Designing a minibinder for a Bacteroidales META domain protein

How can a helical protein grip a surface where greasy side chains lie among charges of both signs and exposed backbone? That is the problem posed by the strands and loops of this site on a META domain protein from Bacteroidales. A binder must cover nonpolar atoms while finding partners for any polar groups it takes out of water.

Target sequence: MKKMNGMLAMACIAAMIACDSGKRVTAEKLIGRWKIVEVNGKAVKAERAFFKFVKEGNTLRLHGNAGCNLMNTETEFDAKQPSSLSFSEPRVTIMDCPDLETESKILDAFEKVTQVKPGQSEKQLHLADKNGKSMLTLEKAAP

Starting binder, 88 residues: NRRAKRFAKVFKRFKKMEYKDEKSQKLKELAKELESIFNKYESGKLSKEETIKKLEEILKELEEEFGDDPDGIILIETVKTMIKVLQA

Modelled complex:
């Protein structure tokens, strides 16, 4: 990729500029309630599963449900291209329910998240790992 | 004991919580006390009945002071589960 063709270099620069000028995820956009609709790119039916991002002073916190159990954690967020987003180890209840397998997949994917990317619509986000692979797909829920 | 390891994990996660105010520090201290009680039960230093009594005392404090706090709710549910398991 170091061989410079004028059109190739312009195309690469334009693509990078478009990524930089794209809609990066801001803290304001992240705040609110999000339903979990995909894990590792596969649709899930986890009616109770959600993440709620709440600003508390200068800190962004997550309150949620991983499918069965309640969870809370702190976030580290920085608006970048792509925006960085990581979580402290979550505090999680240990209730029994019929579908703990889905919850386990959600929690496993959750621990790999290092960034947040726009989804295919204004109401969708991807939580991605360090390589940009979507680990969790979120859709905006009613407040 | 798989469930016992899950209880210990909950308390360890609260101990790792970064406290930013007096409330968070109180929850962290209660989680340390819960872990201590649990460890004493697992090692045979507390009887089942002594353990339940100590857990009920902490549960009352949690419900009175932290019943509306999201992290308090997690500890409350965890302690309730511990008591139920011990009584089974």
């Amino acid at each position: 990729m170091k061989k410079m063709n004028g059109m190739l270099a312009m195309a690469c620069i334009a693509a990078m500029i478009a990524c930089d000028s794209g809609k990066r995820v801001t803290a304001e956009k992240l705040i609110g309630r999000w339903k979990i609709v995909e894990v590792n790119g596969k649709a899930v039916k986890a009616e109770r599963a959600f993440f709620k991002f709440v600003k508390e002073g200068n800190t962004l916190r997550l309150h949620g449900n991983a499918g069965c159990n309640l969870m809370n954690t702190e976030t580290e967020f920085d608006a970048k291209q792509p925006s960085s987003l990581s979580f402290s180890e979550p505090r999680v209840t240990i209730m029994d329910c019929p579908d703990l397998e889905t919850e386990s997949k959600i929690l496993d994917a959750f621990e790999k998240v290092t960034q947040v990317k726009p989804g295919q619509s204004e109401k969708q986000l991807h939580l991605a790992d360090k390589n940009g692979k979507s680990m969790l797909t979120l859709e905006k829920a009613a407040p | 004991n798989r469930r016992a390891k899950r209880f210990a994990k909950v308390f360890k996660r609260f101990k790792k919580m970064e406290y930013k105010d007096e409330k968070s520090q109180k929850l962290k201290e209660l989680a340390k006390e819960l872990e201590s009680i649990f460890n004493k039960y697992e090692s045979g230093k507390l009887s089942k009945e002594e353990t339940i009594k100590k857990l009920e005392e902490i549960l009352k404090e949690l419900e009175e002071e932290f019943g509306d706090d999201p992290d308090g709710i997690i500890l409350i549910e965890t302690v309730k589960t511990m008591i139920k398991v011990l009584q089974a």

All structures and binding changes here are computed predictions rather than experimental observations. Mutations are always in the binder, and each design is built on and compared with the current lead, initially the starting binder.

1. Problem: What does T78I do in helix 4, where the threonine only grazes target I94? Solution: The modelled interface improves, and this becomes the current lead. Isoleucine rests against target T93 and I94, probably covering their nonpolar atoms better than the smaller, polar threonine.

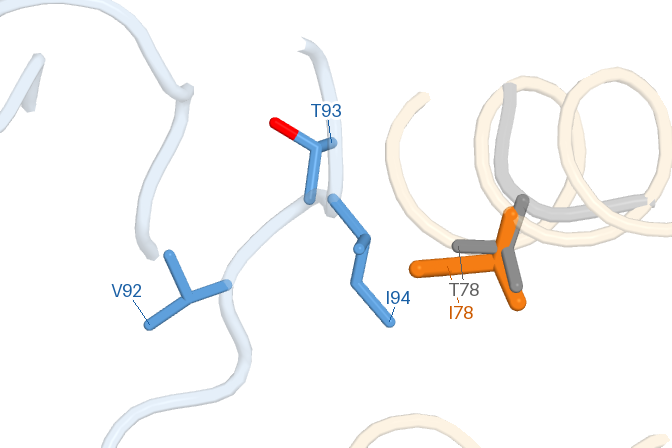
T78I beside target V92, T93 and I94, with the old side chain gray, the new one orange and target residues blue. The close-ups each come from a single predicted structure, whose polar contacts are dashed; the discussion ignores those that don't recur across predictions.

2. Problem: Binder F14, in helix 1, lies against target R91; what follows from F14L? Solution: A large predicted loss, with no reliable placement of the binder. A flat aromatic ring may support the arginine in a way that branched leucine cannot.

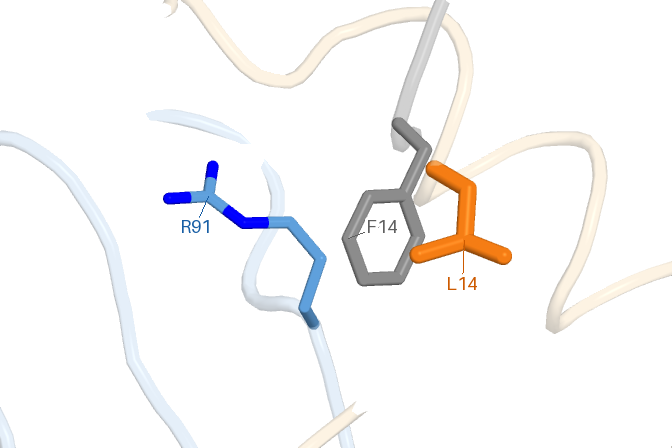
F14L beside target R91.

3. Problem: What if F14W changes the ring that meets target R91? Solution: The design ranks worse. Tryptophan keeps that contact, but binder R13 loses its hold on target P90, and binder D71 its packing against target R91. The larger ring may displace its neighbours.

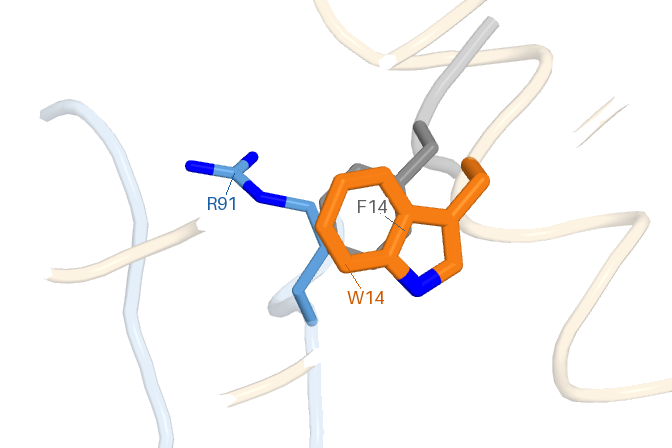
F14W beside target R91.

4. Problem: Binder I74, in helix 4, nestles among target L70, M71, N72, R91 and T93; how does I74R fare? Solution: The modelled interface deteriorates sharply, leaving no dependable pose. Burying a long, positive side chain beside target R91 is probably costly.

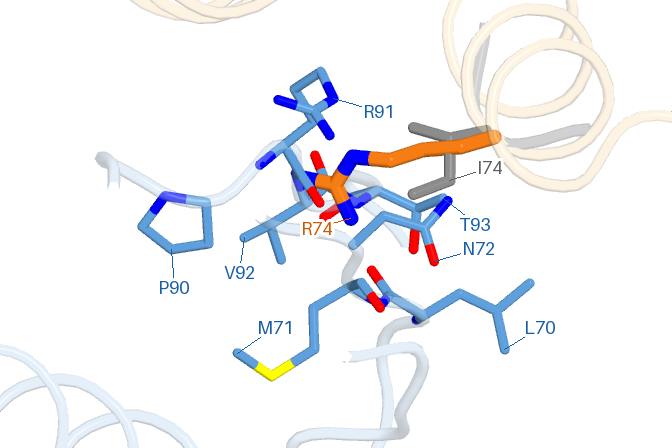
I74R laid onto the earlier pose, with target L70 to N72 and P90 to T93.

5. Problem: What comes of M17P, in a loop where methionine touches target R91? Solution: It ranks far worse. Proline makes no lasting target contact, and binder R6 leaves target I94. Besides removing cover from the target arginine, proline may force the loop into an unsuitable shape.

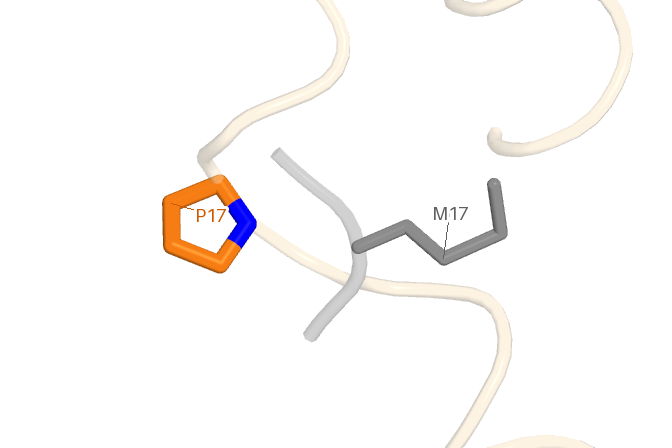
M17P, with the old binder laid onto the new pose and no target residue near enough to draw.

6. Problem: How does F14Q, an amide in place of the ring against target R91, affect the complex? Solution: It is predicted to destabilize it greatly, and no trustworthy pose emerges. Flexible, polar glutamine presumably cannot replace the broad aromatic face.

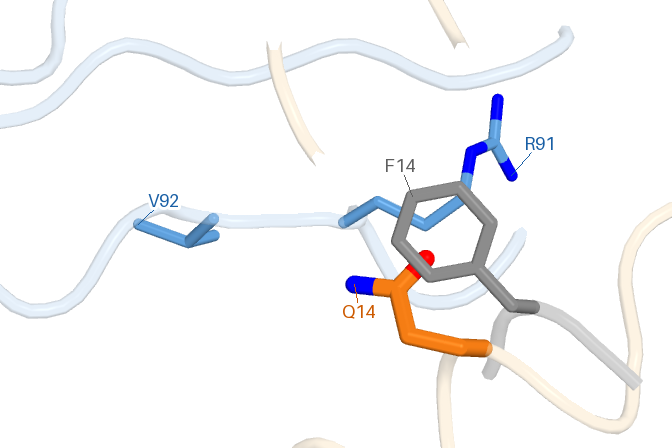
F14Q laid onto the earlier pose, with target R91 and V92.

7. Problem: Binder loop residue K20 just brushes target T59; what does K20R bring? Solution: A predicted gain, so K20R joins T78I in the current lead. The arginine lies against target R61 despite their like charges. Arginines can stack their flat ends, which may offset the repulsion.

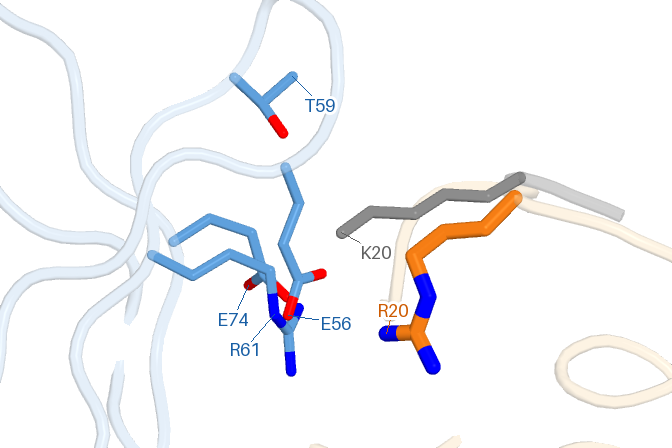
K20R among target E56, T59, R61 and E74.

8. Problem: What happens with R13K in helix 1, where arginine touches target E89 and P90, forming a salt bridge to the first and a hydrogen bond to the backbone of the second? Solution: The modelled interface deteriorates. Lysine keeps only the hydrogen bond, suggesting that arginine's forked end is needed to serve both partners.

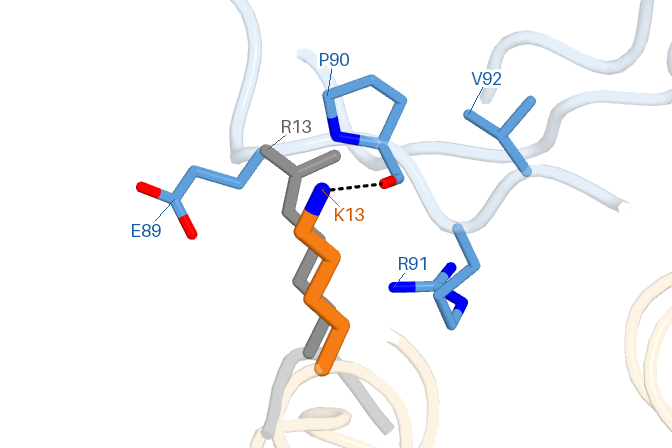
R13K beside target E89, P90, R91 and V92.

9. Problem: Binder F7, in helix 1, leans on target I94; what is the effect of F7Y? Solution: A predicted loss. Tyrosine keeps the contact and binder R6 gains a salt bridge to target D96, but binder V10 parts from target I94. The added hydroxyl may disturb this nonpolar cluster.

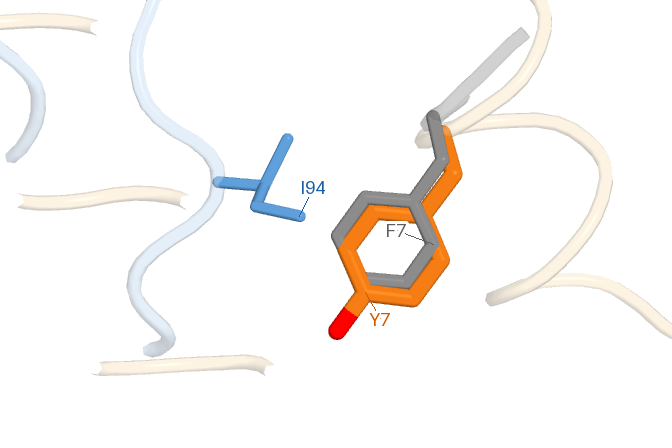
F7Y beside target I94.

10. Problem: What if I74V shortens the side chain lying among target L70, M71, N72, R91 and T93? Solution: The ranking is about the same, and the current lead stays. Valine touches only target R91 and T93, so the other contacts seem dispensable when the side chain keeps its branch near the backbone.

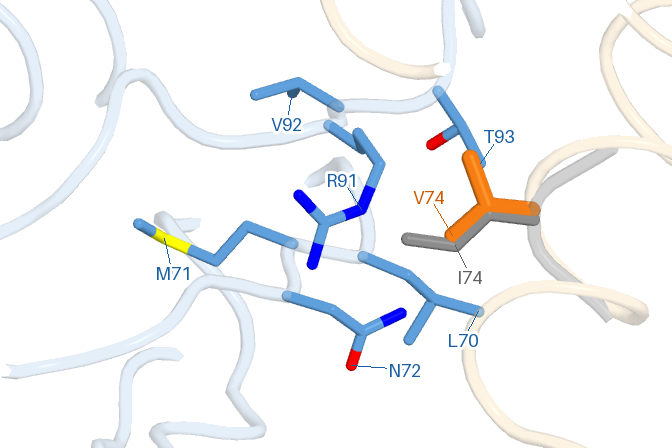
I74V among target L70 to N72 and R91 to T93.

11. Problem: Binder K16, in helix 1, forms a salt bridge with target E89; what does the charge reversal K16E do? Solution: Predicted binding is essentially unchanged, and the mutation is not kept. Glutamate has no steady partner on the target. The original bridge may be too exposed to water to contribute much.

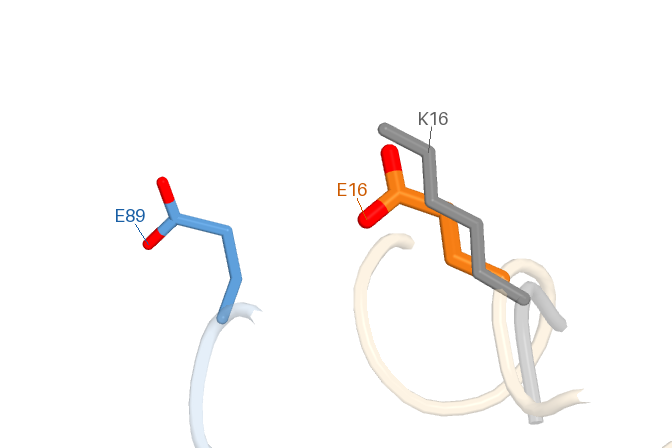
K16E beside target E89.

12. Problem: How does R6H/R20K/I78G fare, given that binder R6 in helix 1 touches target I94, binder R20 target R61, and binder I78 target T93 and I94? Solution: It ranks far worse, without a reliable pose. Undoing both earlier gains plausibly contributes, but the loss cannot be assigned to any one mutation.

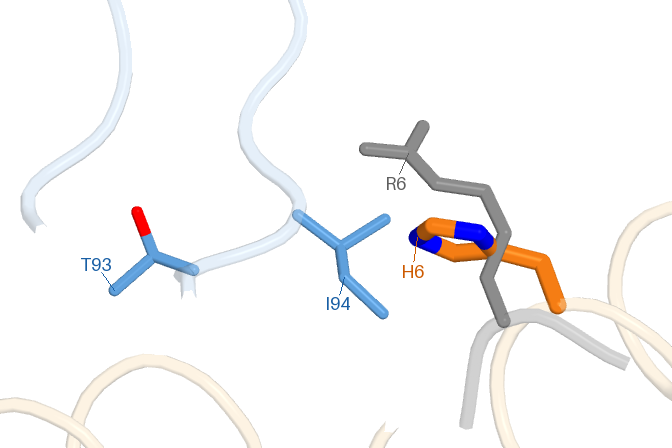
R6H laid onto the earlier pose, with target T93 and I94.

13. Problem: What follows when E77G removes a helix 4 side chain resting on target T93? Solution: The modelled interface holds about level, and the current lead stays. Glycine hardly reaches that threonine, but binder T81 now touches target I94 and hydrogen-bonds to its backbone, while binder I74 reaches target V92. These contacts may compensate.

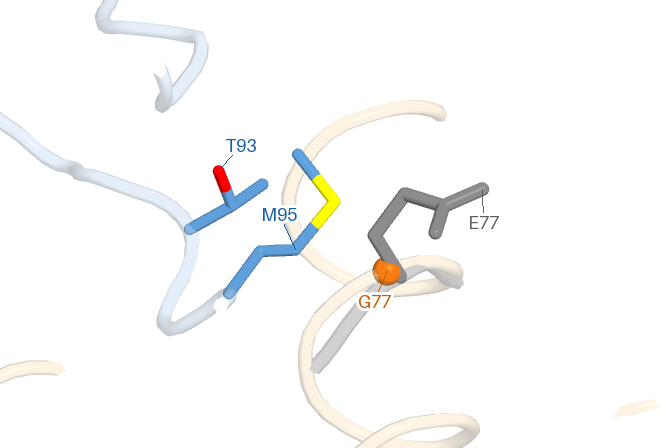
E77G beside target T93 and M95.

14. Problem: Binder R13 holds target E89 and P90. In helix 4, binder P70 touches target H63, binder D71 forms salt bridges with target R61 and R91, and both hydrogen-bond to target N72. What does R13Y/P70T/D71Q do? Solution: It is predicted to destabilize the complex severely, and the binder's placement becomes uncertain. Lost charge pairing is a likely cause, though the three effects cannot be separated.

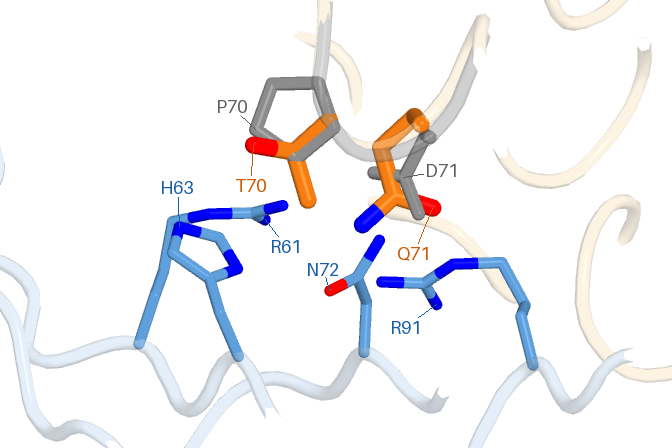
P70T/D71Q laid onto the earlier pose, with target R61, H63, N72 and R91.

15. Problem: With K20R now present, what does F14Q do at the contact with target R91? Solution: Again there is a large predicted loss and no credible pose. The added binder arginine apparently cannot make up for the missing ring.

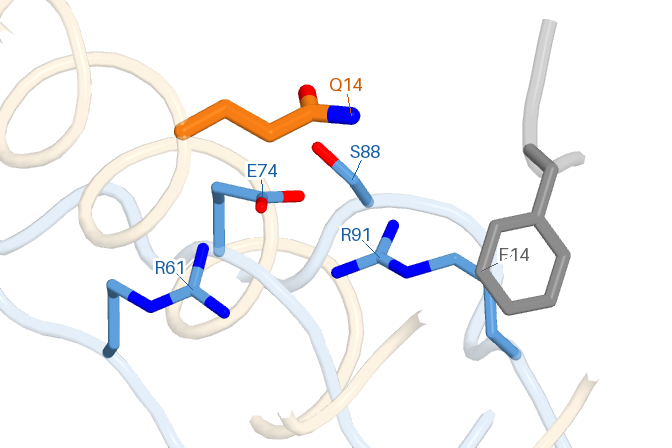
F14Q laid onto the earlier pose, with target R61, E74, S88 and R91.

16. Problem: What if I74L moves the branch point of the side chain touching target L70, M71, N72, R91 and T93? Solution: The design ranks worse. Leucine keeps those partners, but binder E77 loses target T93 and binder I78 loses target I94. Since valine is tolerated, branching next to the backbone may help seat this helix.

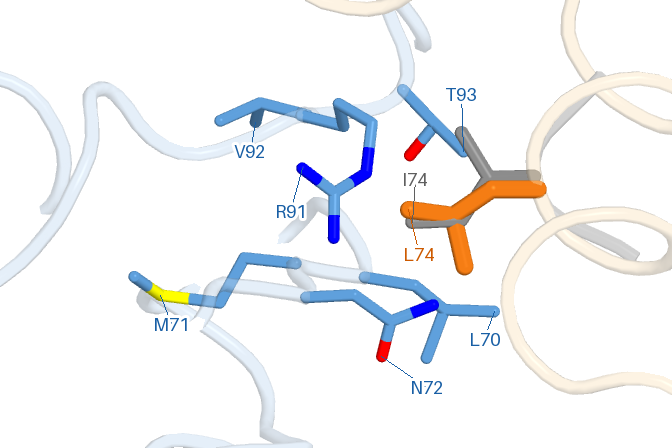
I74L among target L70 to N72 and R91 to T93.

17. Problem: Binder R6 lies along target I94; what results from R6F? Solution: The modelled interface deteriorates greatly. Phenylalanine still meets that isoleucine, but contacts shift elsewhere: binder V10 leaves target I94 and binder R13 stops packing against target P90, while binder E77 reaches target M95. These exchanges do not clearly explain so large a loss.

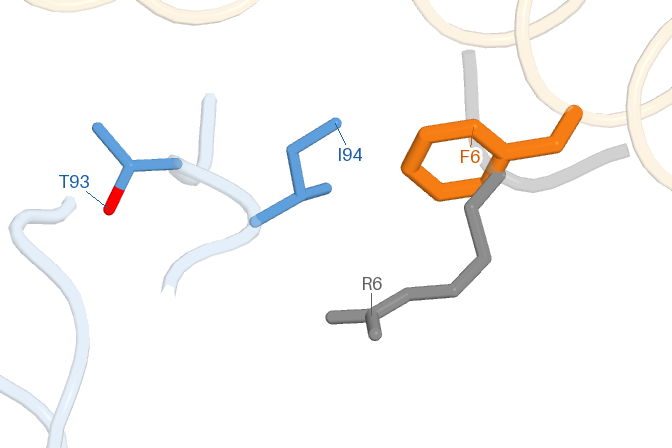
R6F beside target T93 and I94.

18. Problem: Binder V10 in helix 1 touches target I94, binder T81 in helix 4 only skims it, and binder loop residue E18 has no lasting target contact. What does V10Q/E18P/T81S bring? Solution: A predicted gain, making this the current lead. Binder Q10 lies against target R91, V92 and I94 and hydrogen-bonds to the V92 backbone. Binder S81 bonds to the backbone of target I94, and binder P18 meets target E74. Pairing exposed backbone groups may help, but no mutation can be credited alone.

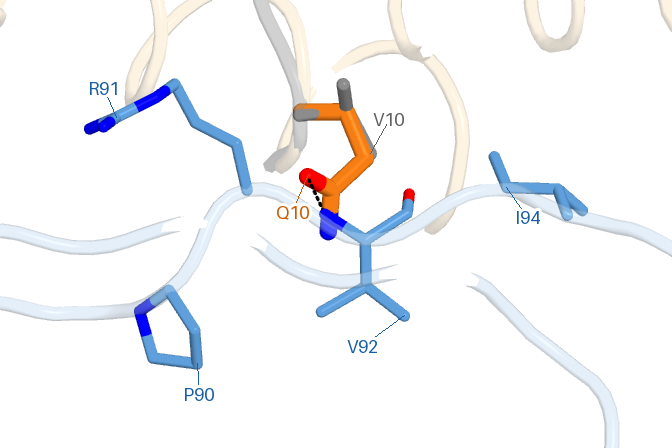
V10Q beside target P90, R91, V92 and I94.

The best design overall carries V10Q/E18P/K20R/T78I/T81S. It ranks far better than the start, and its interface is predicted with confidence.

Final sequence: NRRAKRFAKQFKRFKKMPYRDEKSQKLKELAKELESIFNKYESGKLSKEETIKKLEEILKELEEEFGDDPDGIILIEIVKSMIKVLQA

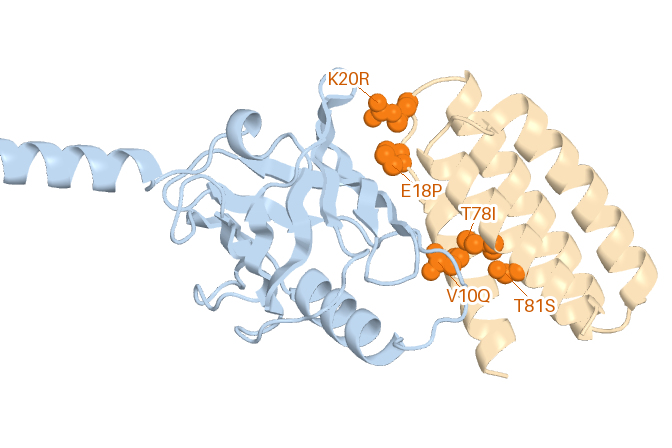
The final complex, with the target pale blue, the binder pale orange and side chains that differ from the start as orange spheres.

What does this target want from a binder? The predictions favor two helices gripping the target loop from E89 to I94, with target R91 surrounded by binder F14, M17, D71 and I74. Binder position 14 does best with phenylalanine, and position 74 with a nonpolar side chain branched near the backbone, either isoleucine or valine. Isoleucine is also preferred at binder position 78, against target T93, and arginine outranks lysine at binder positions 13 and 20. Binder R6 and F7 are worth keeping beside target I94. Binder Q10, P18 and S81 are supported only as a group, and the case for binder P70 and D71 rests on their contacts and one combined change.

Within the binder, the predictions argue against leucine, glutamine or tryptophan at 14, arginine or leucine at 74, proline at 17, phenylalanine at 6 and tyrosine at 7. Positions 16 and 77 appear more forgiving, a reminder that a visible contact need not add much to predicted binding.